Engineer: The target is Rab1a from Hexamita inflata.

Target sequence: MNIKLVLIGASASGKTSILYRIQHETFIETTTTLSISVVRKEIEYNNQKVYLQMWDTAGQERFDCITPTYYRSCQAIGITCSVDSYESLQKAHYWYNQIKQYADANVKLYLIVNKIDLVDNVQLTDAAVQGFASSHELLIFKTSALTGDGVNEFVEQVLYDCTKDENVVIEKSISLEQVKRGKCC

Starting minibinder: NNMSREEQRELERMLEVMERLKRHLEGISPRTAIDVMYVAEGLASGKGDMLKLLSDFEEFLDRLEEELGDDEEIRRLIREIKRHVRWLRRRLQ

Here is the predicted structure of the unmutated complex.
Amino acid sequence: MNIKLVLIGASASGKTSILYRIQHETFIETTTTLSISVVRKEIEYNNQKVYLQMWDTAGQERFDCITPTYYRSCQAIGITCSVDSYESLQKAHYWYNQIKQYADANVKLYLIVNKIDLVDNVQLTDAAVQGFASSHELLIFKTSALTGDGVNEFVEQVLYDCTKDENVVIEKSISLEQVKRGKCC
Amino acid sequence: NNMSREEQRELERMLEVMERLKRHLEGISPRTAIDVMYVAEGLASGKGDMLKLLSDFEEFLDRLEEELGDDEEIRRLIREIKRHVRWLRRRLQ
Repeated sequence: MNIKLVLIGASASGKTSILYRIQHETFIETTTTLSISVVRKEIEYNNQKVYLQMWDTAGQERFDCITPTYYRSCQAIGITCSVDSYESLQKAHYWYNQIKQYADANVKLYLIVNKIDLVDNVQLTDAAVQGFASSHELLIFKTSALTGDGVNEFVEQVLYDCTKDENVVIEKSISLEQVKRGKCC
Repeated sequence: NNMSREEQRELERMLEVMERLKRHLEGISPRTAIDVMYVAEGLASGKGDMLKLLSDFEEFLDRLEEELGDDEEIRRLIREIKRHVRWLRRRLQ
């Protein structure tokens, strides 16, 4: 089974580092990439092989011009902001609107608040992040590519959300209440 | 959302005070005014974890009072909003 995951967000929010943490399970210091890169990981989940294909925008978000190709056939999108950048949350609104315009209506959306290890440089308030996520119906994942905090929880949620249609399915309506009650097989 | 009419009226009153706070902050700290806007939009949506948002907002207001409480109007507005937050938190838990 193939899951296409895209991370999008402000420059320097650590998207590439998160993807390499997922692939390698350790921190890898990255440089700014100049082209789209695709990172792959094979995961065993619920006795199935899942091929996680992860797309990085390669800094193109700096020009506010992300082509629809990134969104094509995408199952999950992480909108990424960074605790040390106030502007990164403001930019998340722009990316949310682009996703709603160009991505499949069934795409799973998440808010990733990265770099939580930067305790001395926090510019995002918990209240603003929670308010933004609530009004856009986004699950929040607080992450650090450096420490690994929150990364596995994010991946597990993506795997759960994207694979439940391949389980034995009796009810197809999906909500947090139905997800808790309707997990089967 | 699952709020009673009384709780909805209390929320509406709080949002009105938050709008006044936001306007006062625009001339002092535009970044802080935007933070208040995000919280207000989240509260007004009635979506997500309302108790978590109210808890985060109370911590935000505590910090804001420490930083800007020398402004008498800001201090007054913050304390009024905190009364609404505490009332709503007790009712919704």

Analyst: All structures and outcomes here are computed predictions, with nothing measured in a lab.

Engineer: What does E59R do to the starting binder?

Analyst: It is expected to hurt a great deal. The binder's Glu59, on helix 3, has no lasting contact with the target, yet with arginine there the binder can't be placed reliably. The edit reverses a charge, but the contacts don't explain the loss.

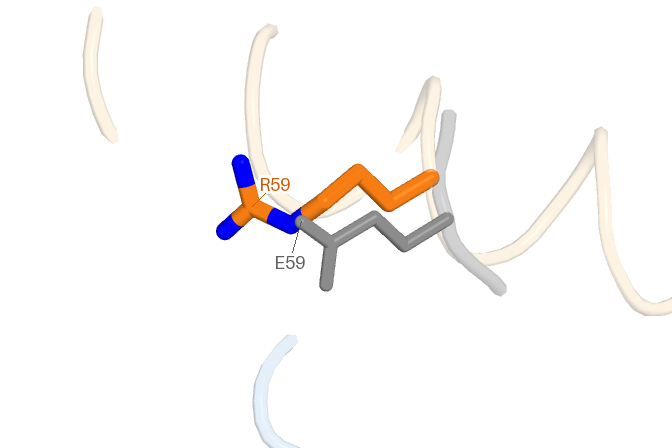
E59R, with the old side chain gray and the new one orange; target residues, blue in the close-ups, are too distant to appear here. Only one of the repeated predictions is pictured each time, with dashes for its possible hydrogen bonds; only those that persist from model to model count as bonds in the text.

Engineer: And R31M?

Analyst: That candidate is predicted to bind far worse. Arg31, on binder helix 2, lies against the target's Tyr86 and shares a backbone hydrogen bond with it. With methionine, no dependable complex emerges. Methionine keeps a long, flexible chain, so the missing ingredient may be arginine's charged, polar tip.

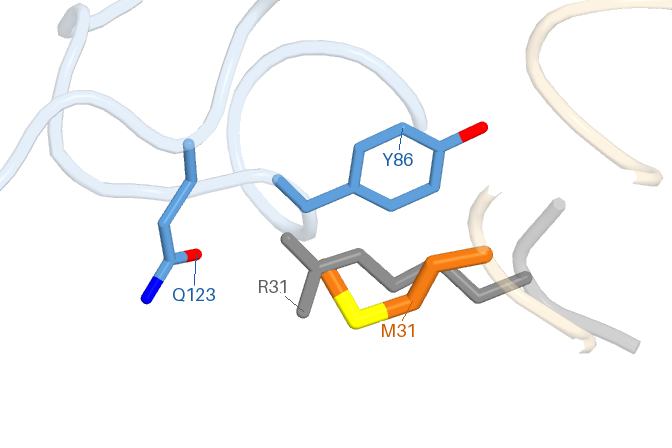
R31M beside the target's Tyr86 and Gln123.

Engineer: How does I34Y/D35T/V39F/D49M fare?

Analyst: It is predicted to be severely damaging. On binder helix 2, Ile34, Asp35 and Val39 meet the target's Tyr86, Ala128 and Ala127 respectively, while the binder's loop residue Asp49 grazes target Gln130 and Ser134. The candidate has no trustworthy placement. Two new aromatic rings may crowd a close-fitting surface, though no one edit can be blamed.

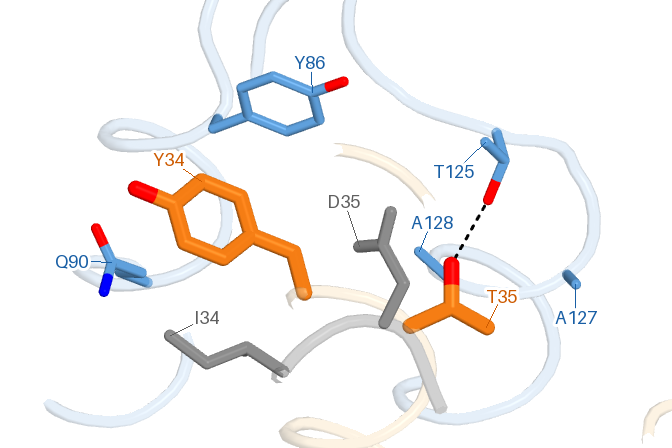
I34Y/D35T with the target's Tyr86, Gln90, Thr125, Ala127 and Ala128.

Engineer: What about V39A alone?

Analyst: It is expected to reduce affinity sharply. The binder's Val39 rests on Ala127 in a target helix, and with alanine the binding arrangement becomes uncertain. A target alanine offers only a methyl group, so the binder probably has to supply the reach for this hydrophobic contact.

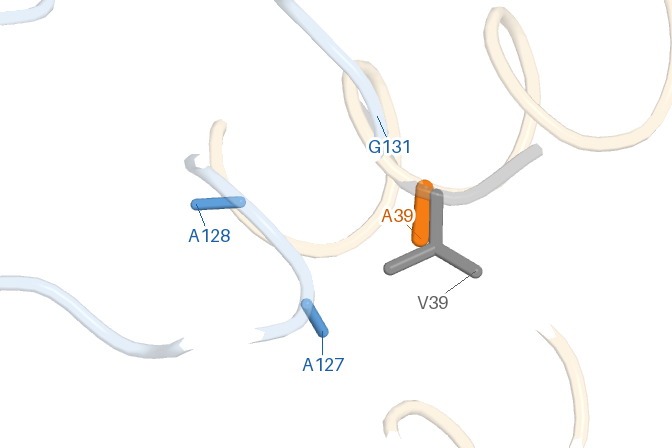
V39A facing the target's Ala127, Ala128 and Gly131.

Engineer: What happens with I34M?

Analyst: The modelled interaction gets much stronger. The binder's Met34 leans on the target's Tyr86 just as isoleucine did, so the contacts alone don't account for the gain. Methionine is unbranched and has a polarizable sulfur, which may let it settle more comfortably against an aromatic ring. I34M is carried forward in the best design so far.

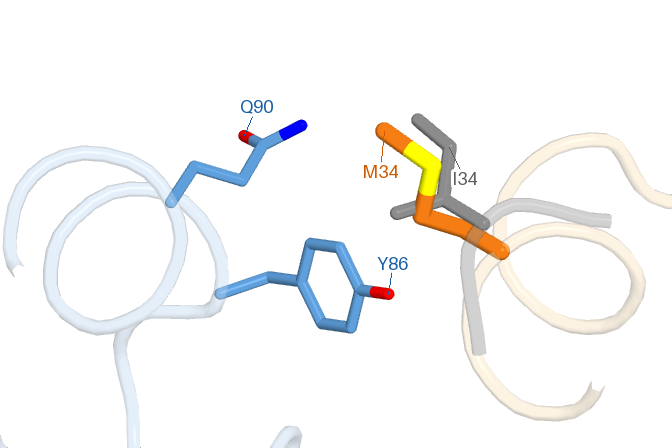
I34M beside the target's Tyr86 and Gln90.

Engineer: On that design, what does Y38S/E41S/G48N/D56H do?

Analyst: It is expected to hurt badly. Tyr38, on binder helix 2, nestles among the target's Leu89, Ala128 and Phe132. The binder's Glu41 and Gly48 only brush target Ser135 and Ser134, and its Asp56 lies against target Asp126 and Ala127. No reliable complex remains. Swapping a large ring for serine plausibly leaves the hydrophobic patch uncovered, but the other edits could contribute.

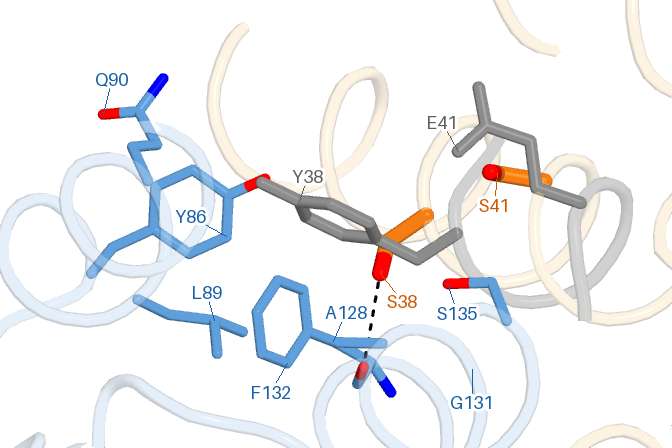
Y38S/E41S with target residues including Leu89, Ala128, Phe132 and Ser135.

Engineer: And D35E/E41D/L53I/F57M?

Analyst: This candidate is predicted to bind much worse. In the best design so far, binder Asp35 hydrogen-bonds to target Tyr86 and touches Ala128, while Leu53, on binder helix 3, covers target Gln130 and Gly131. The binder's Glu41 and Phe57 are marginal contacts. The edits preserve charge and broad character, yet the placement becomes unreliable, suggesting that length or shape matters somewhere in this set.

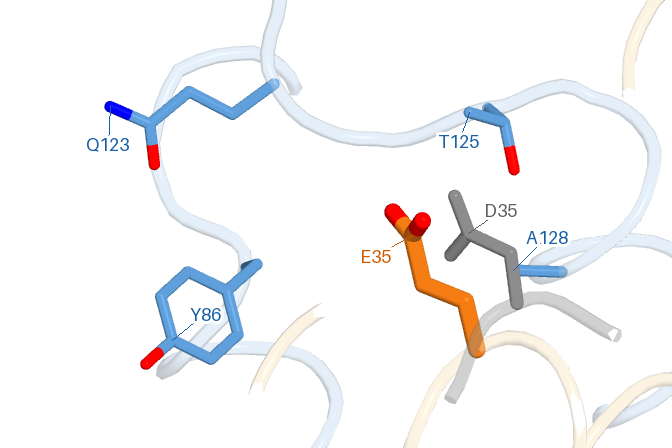
D35E near the target's Tyr86, Gln123, Thr125 and Ala128.

Engineer: What is the prediction for S45I?

Analyst: The modelled interaction gets weaker. Position 45, on binder helix 2, contacts the target's Ser135 with either side chain. A bulky hydrocarbon may be a poorer neighbour for that small hydroxyl than another serine is, so Ser45 stays.

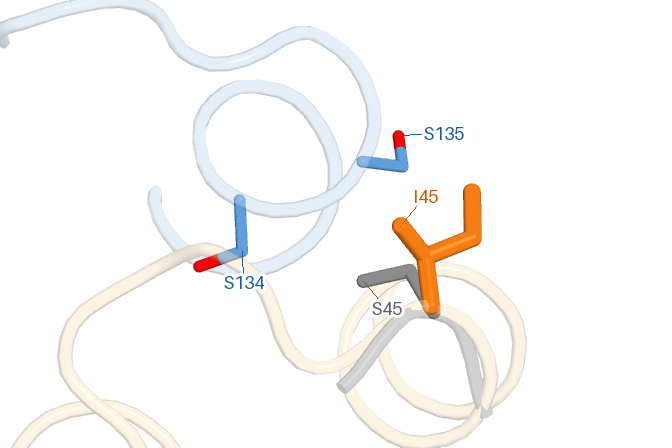
S45I beside the target's Ser134 and Ser135.

Engineer: How about R31S/K47S/L53N/D56E?

Analyst: It is expected to reduce affinity greatly. The binder gives up the arginine lying on target Tyr86 and the loop lysine that forms a salt bridge with target Glu137. Its Leu53 turns polar, and position 56, near the target's Asp126, stays negative. Any of these might matter, but the complex is too uncertain to show new contacts.

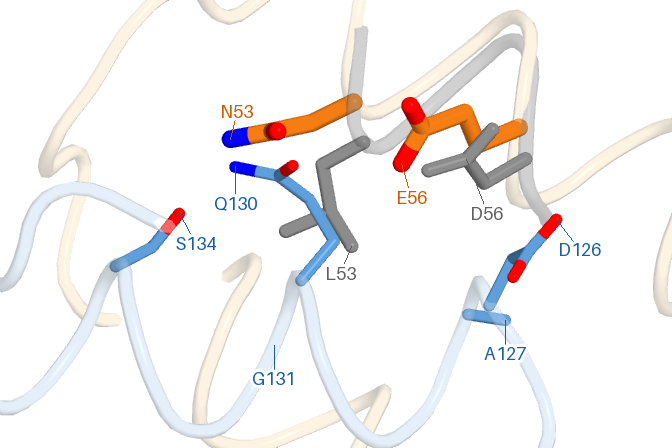
L53N/D56E laid onto the earlier design's pose, near the target's Asp126, Ala127, Gln130 and Gly131.

Engineer: What comes of M34R/S45T/L53Y/D56N?

Analyst: It is predicted to be very damaging. Asparagine at binder position 56 removes a negative charge beside target Asp126, but the candidate still finds no convincing fit. Tyrosine may be too large where the binder's Leu53 meets target Gly131, or arginine may suit target Tyr86 less than methionine does. Those effects can't be separated from that of threonine beside target Ser135.

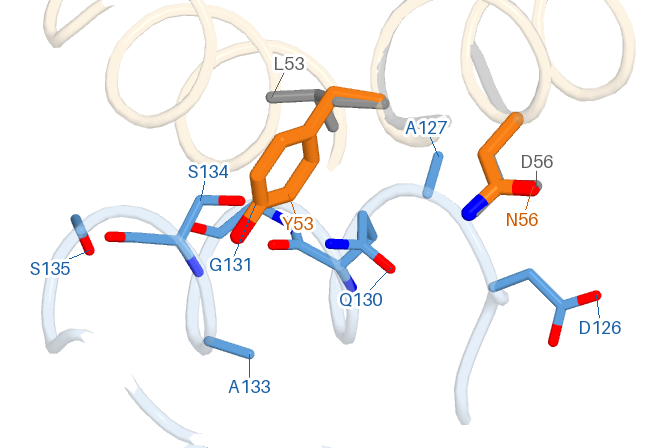
L53Y/D56N overlaid on the earlier design's pose, with target residues including Asp126, Gln130, Gly131 and Ser134.

Engineer: And Y38R by itself?

Analyst: The modelled interaction gets far weaker. Arginine replaces the binder ring that sits among target Leu89, Ala128 and Phe132, and the binder no longer has a well-defined position. Those nonpolar side chains offer nothing to balance a charge, so burying arginine there is probably costly.

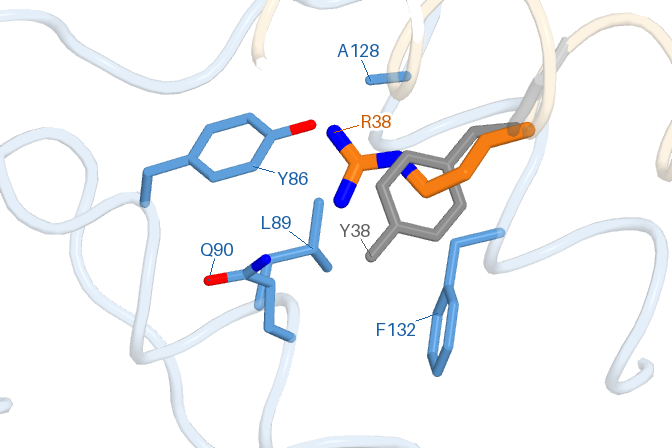
Y38R laid onto the earlier design's pose, facing the target's Leu89, Ala128 and Phe132.

Engineer: What does V39L/G42I/L53E/D56T give?

Analyst: A candidate predicted to bind far worse. All four binder positions face one target helix: Val39 and Asp56 at Ala127, Leu53 at Gln130 and Gly131, and Gly42 skimming Gly131, Ser134 and Ser135. No credible arrangement survives. Extra bulk at 39 or 42 could push the helices apart, and glutamate puts a charge in place of a nonpolar contact.

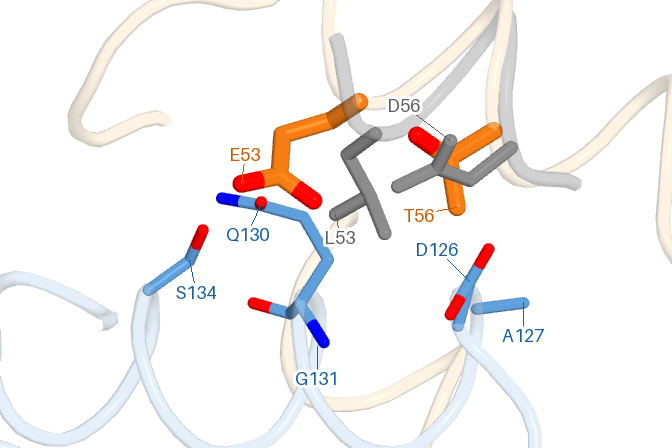
L53E/D56T overlaid on the earlier design's pose, near the target's Asp126, Ala127, Gln130 and Gly131.

Engineer: How does M34F/D35N/Y38F/R89K compare?

Analyst: It is expected to hurt. The binder's Phe34 and Phe38 keep the old partners, and both add target Gln90. Binder Asn35 trades the hydrogen bond with target Tyr86 for bonds to Thr125 and the backbone of Gln123 and Thr125. Position 89, on binder helix 4, has no steady target contact either way.

Elsewhere, binder Arg31 reaches target Gln123 and binder Asp56 is no longer near the charge of target Asp126, but binder Phe60 loses target Ala127. Much of this looks favorable, so the contacts don't readily explain the decline. The best design so far still carries only I34M.

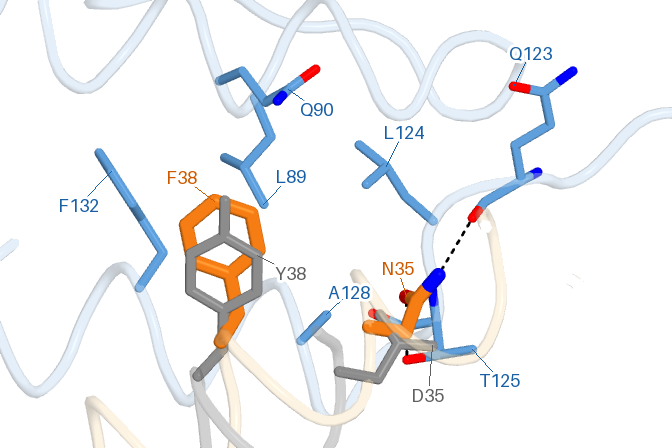
Y38F/D35N with target residues including Leu89, Gln90, Gln123, Thr125 and Phe132.

Engineer: What about Y38F alone?

Analyst: It is predicted to be tolerated, with essentially no change. The binder's Phe38 meets target Leu89, Ala128 and Phe132 just as tyrosine does, suggesting that the ring does the work and the hydroxyl is dispensable. The best design so far stays as it is.

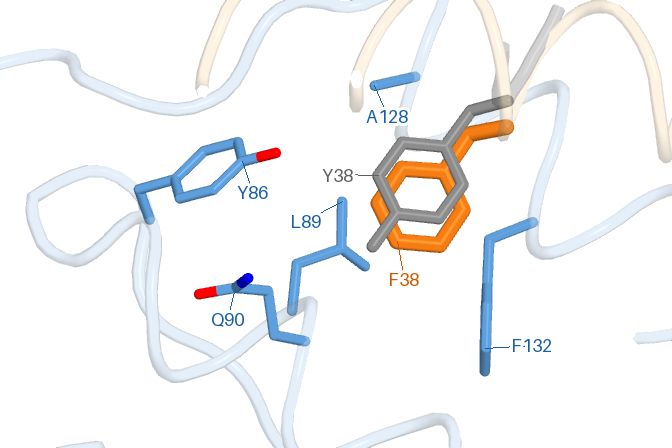
Y38F among the target's Tyr86, Leu89, Gln90, Ala128 and Phe132.

Engineer: And Q8R/M34V/Y38F/E41M?

Analyst: That combination is expected to enhance affinity. The binder's Val34 keeps target Tyr86 and adds Gln90, while its Phe38 adds target Gln90 and His93 to the hydrophobic patch. Where Glu41 on binder helix 2 only grazed target Ser135, Met41 lies against both Ser135 and His93. Position 8, on binder helix 1, makes no lasting target contact before or after. Binder Asp35 also switches its hydrogen bond from target Tyr86 to Thr125, and binder Asp56 loses its close approach to the like charge of target Asp126.

Broader nonpolar coverage of the target helix bearing Gln90 and His93 may explain the gain, though no single edit can take the credit. All four go into the best design so far.

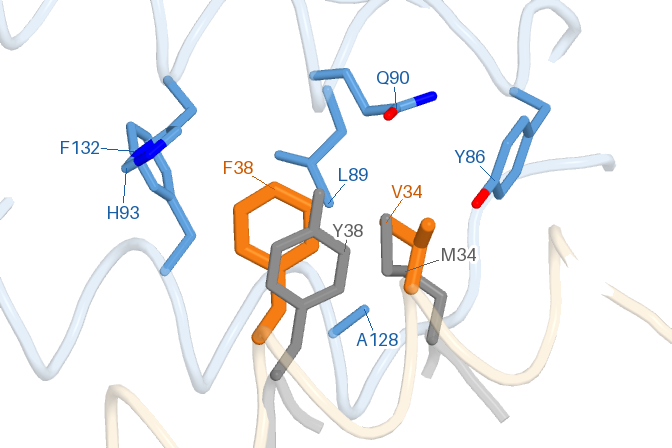
Y38F/M34V with the target's Tyr86, Leu89, Gln90, His93, Ala128 and Phe132.

Engineer: From there, what does R31D/L53M/D56V/F57Y do?

Analyst: It is predicted to be highly damaging. In the best design so far, binder Arg31 contacts target Tyr86 and forms a salt bridge with Glu87, which aspartate would tend to repel. The other edits alter binder helix 3 opposite target Ala127, Gln130 and Gly131. With no reliable structure for the candidate, charge repulsion is only one possible cause.

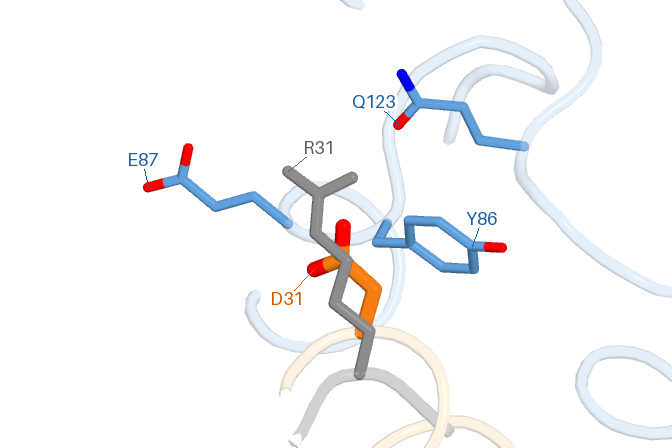
R31D near the target's Tyr86, Glu87 and Gln123.

Engineer: How does G42F/D49S/L53F/D56P fare?

Analyst: The modelled interaction gets much weaker. Rings replace the binder's Gly42 and Leu53, both near target Gly131, where room seems limited. Proline replaces the aspartate touching target Ala127 and could distort binder helix 3, since it can't donate a backbone hydrogen bond. Binder Asp49 had only a glancing contact with target Ser134. The new placement is too doubtful to tell these effects apart.

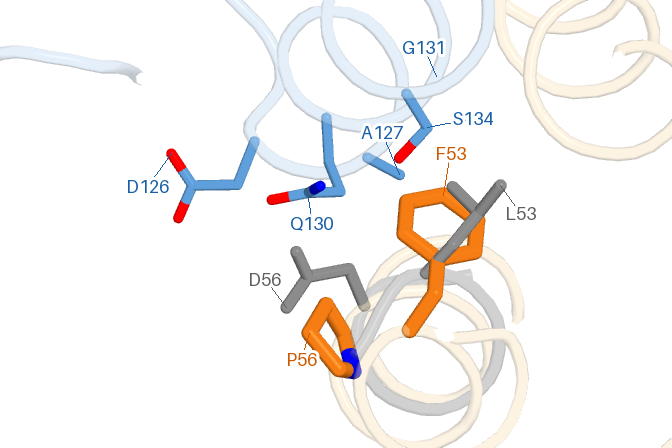
L53F/D56P laid onto the earlier design's pose, near the target's Asp126, Ala127, Gln130 and Gly131.

Engineer: What about T32Y?

Analyst: It is predicted to bind about equally well. Neither side chain at this spot on binder helix 2 holds a target contact. Binder Arg31 and Asp35 lose their hydrogen bonds with target Tyr86 and Thr125, and binder Asp56 again approaches target Asp126, with no clear net effect. The edit isn't kept.

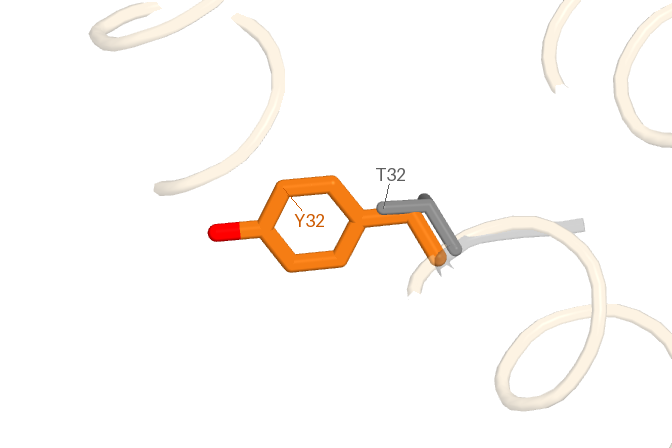
T32Y, with no target residue near enough to be drawn.

Engineer: Which design comes out best overall?

Analyst: The one carrying Q8R/I34V/Y38F/E41M relative to the start. It is predicted to bind far better than the starting binder, and its interface is modelled with confidence.

Its sequence: NNMSREERRELERMLEVMERLKRHLEGISPRTAVDVMFVAMGLASGKGDMLKLLSDFEEFLDRLEEELGDDEEIRRLIREIKRHVRWLRRRLQ

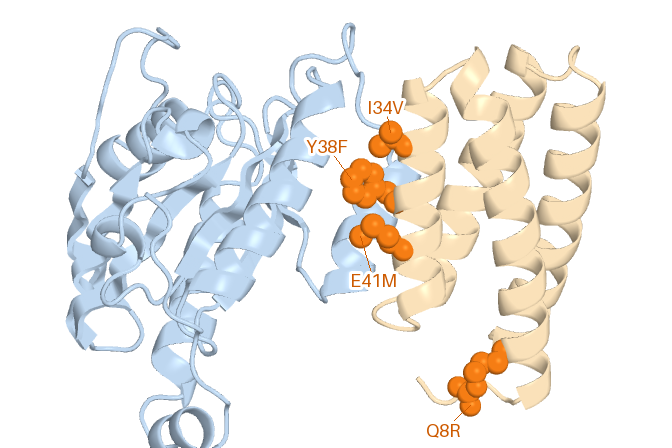
The whole final complex, with the target pale blue, the binder pale orange and the side chains that differ from the start as orange spheres.

Engineer: So what does this target want from a binder?

Analyst: The predictions favor a close, largely nonpolar fit from binder helices 2 and 3. Position 38 wants an aromatic ring, phenylalanine or tyrosine, against target Leu89, Ala128 and Phe132. Position 34 wants a suitably shaped hydrophobic side chain on target Tyr86: methionine, or valine in the combination that also brings Met41 to target His93. The binder's Val39, Leu53 and Phe60 cover the stretch around target Ala127 and Gly131, although Leu53 is only ever edited alongside other positions and Phe60 is untested.

Around that core, the favored design keeps polar binder residues: Arg31 by target Tyr86 and Glu87, Asp35 by target Thr125, Ser45 by target Ser135 and Lys47 by target Glu137.

The predictions argue against methionine at binder position 31, arginine at 38 or 59, alanine at 39 and isoleucine at 45. Less directly, since the evidence comes from combined edits, they also discourage bulk at 39 and 42 and polar or aromatic replacements for Leu53.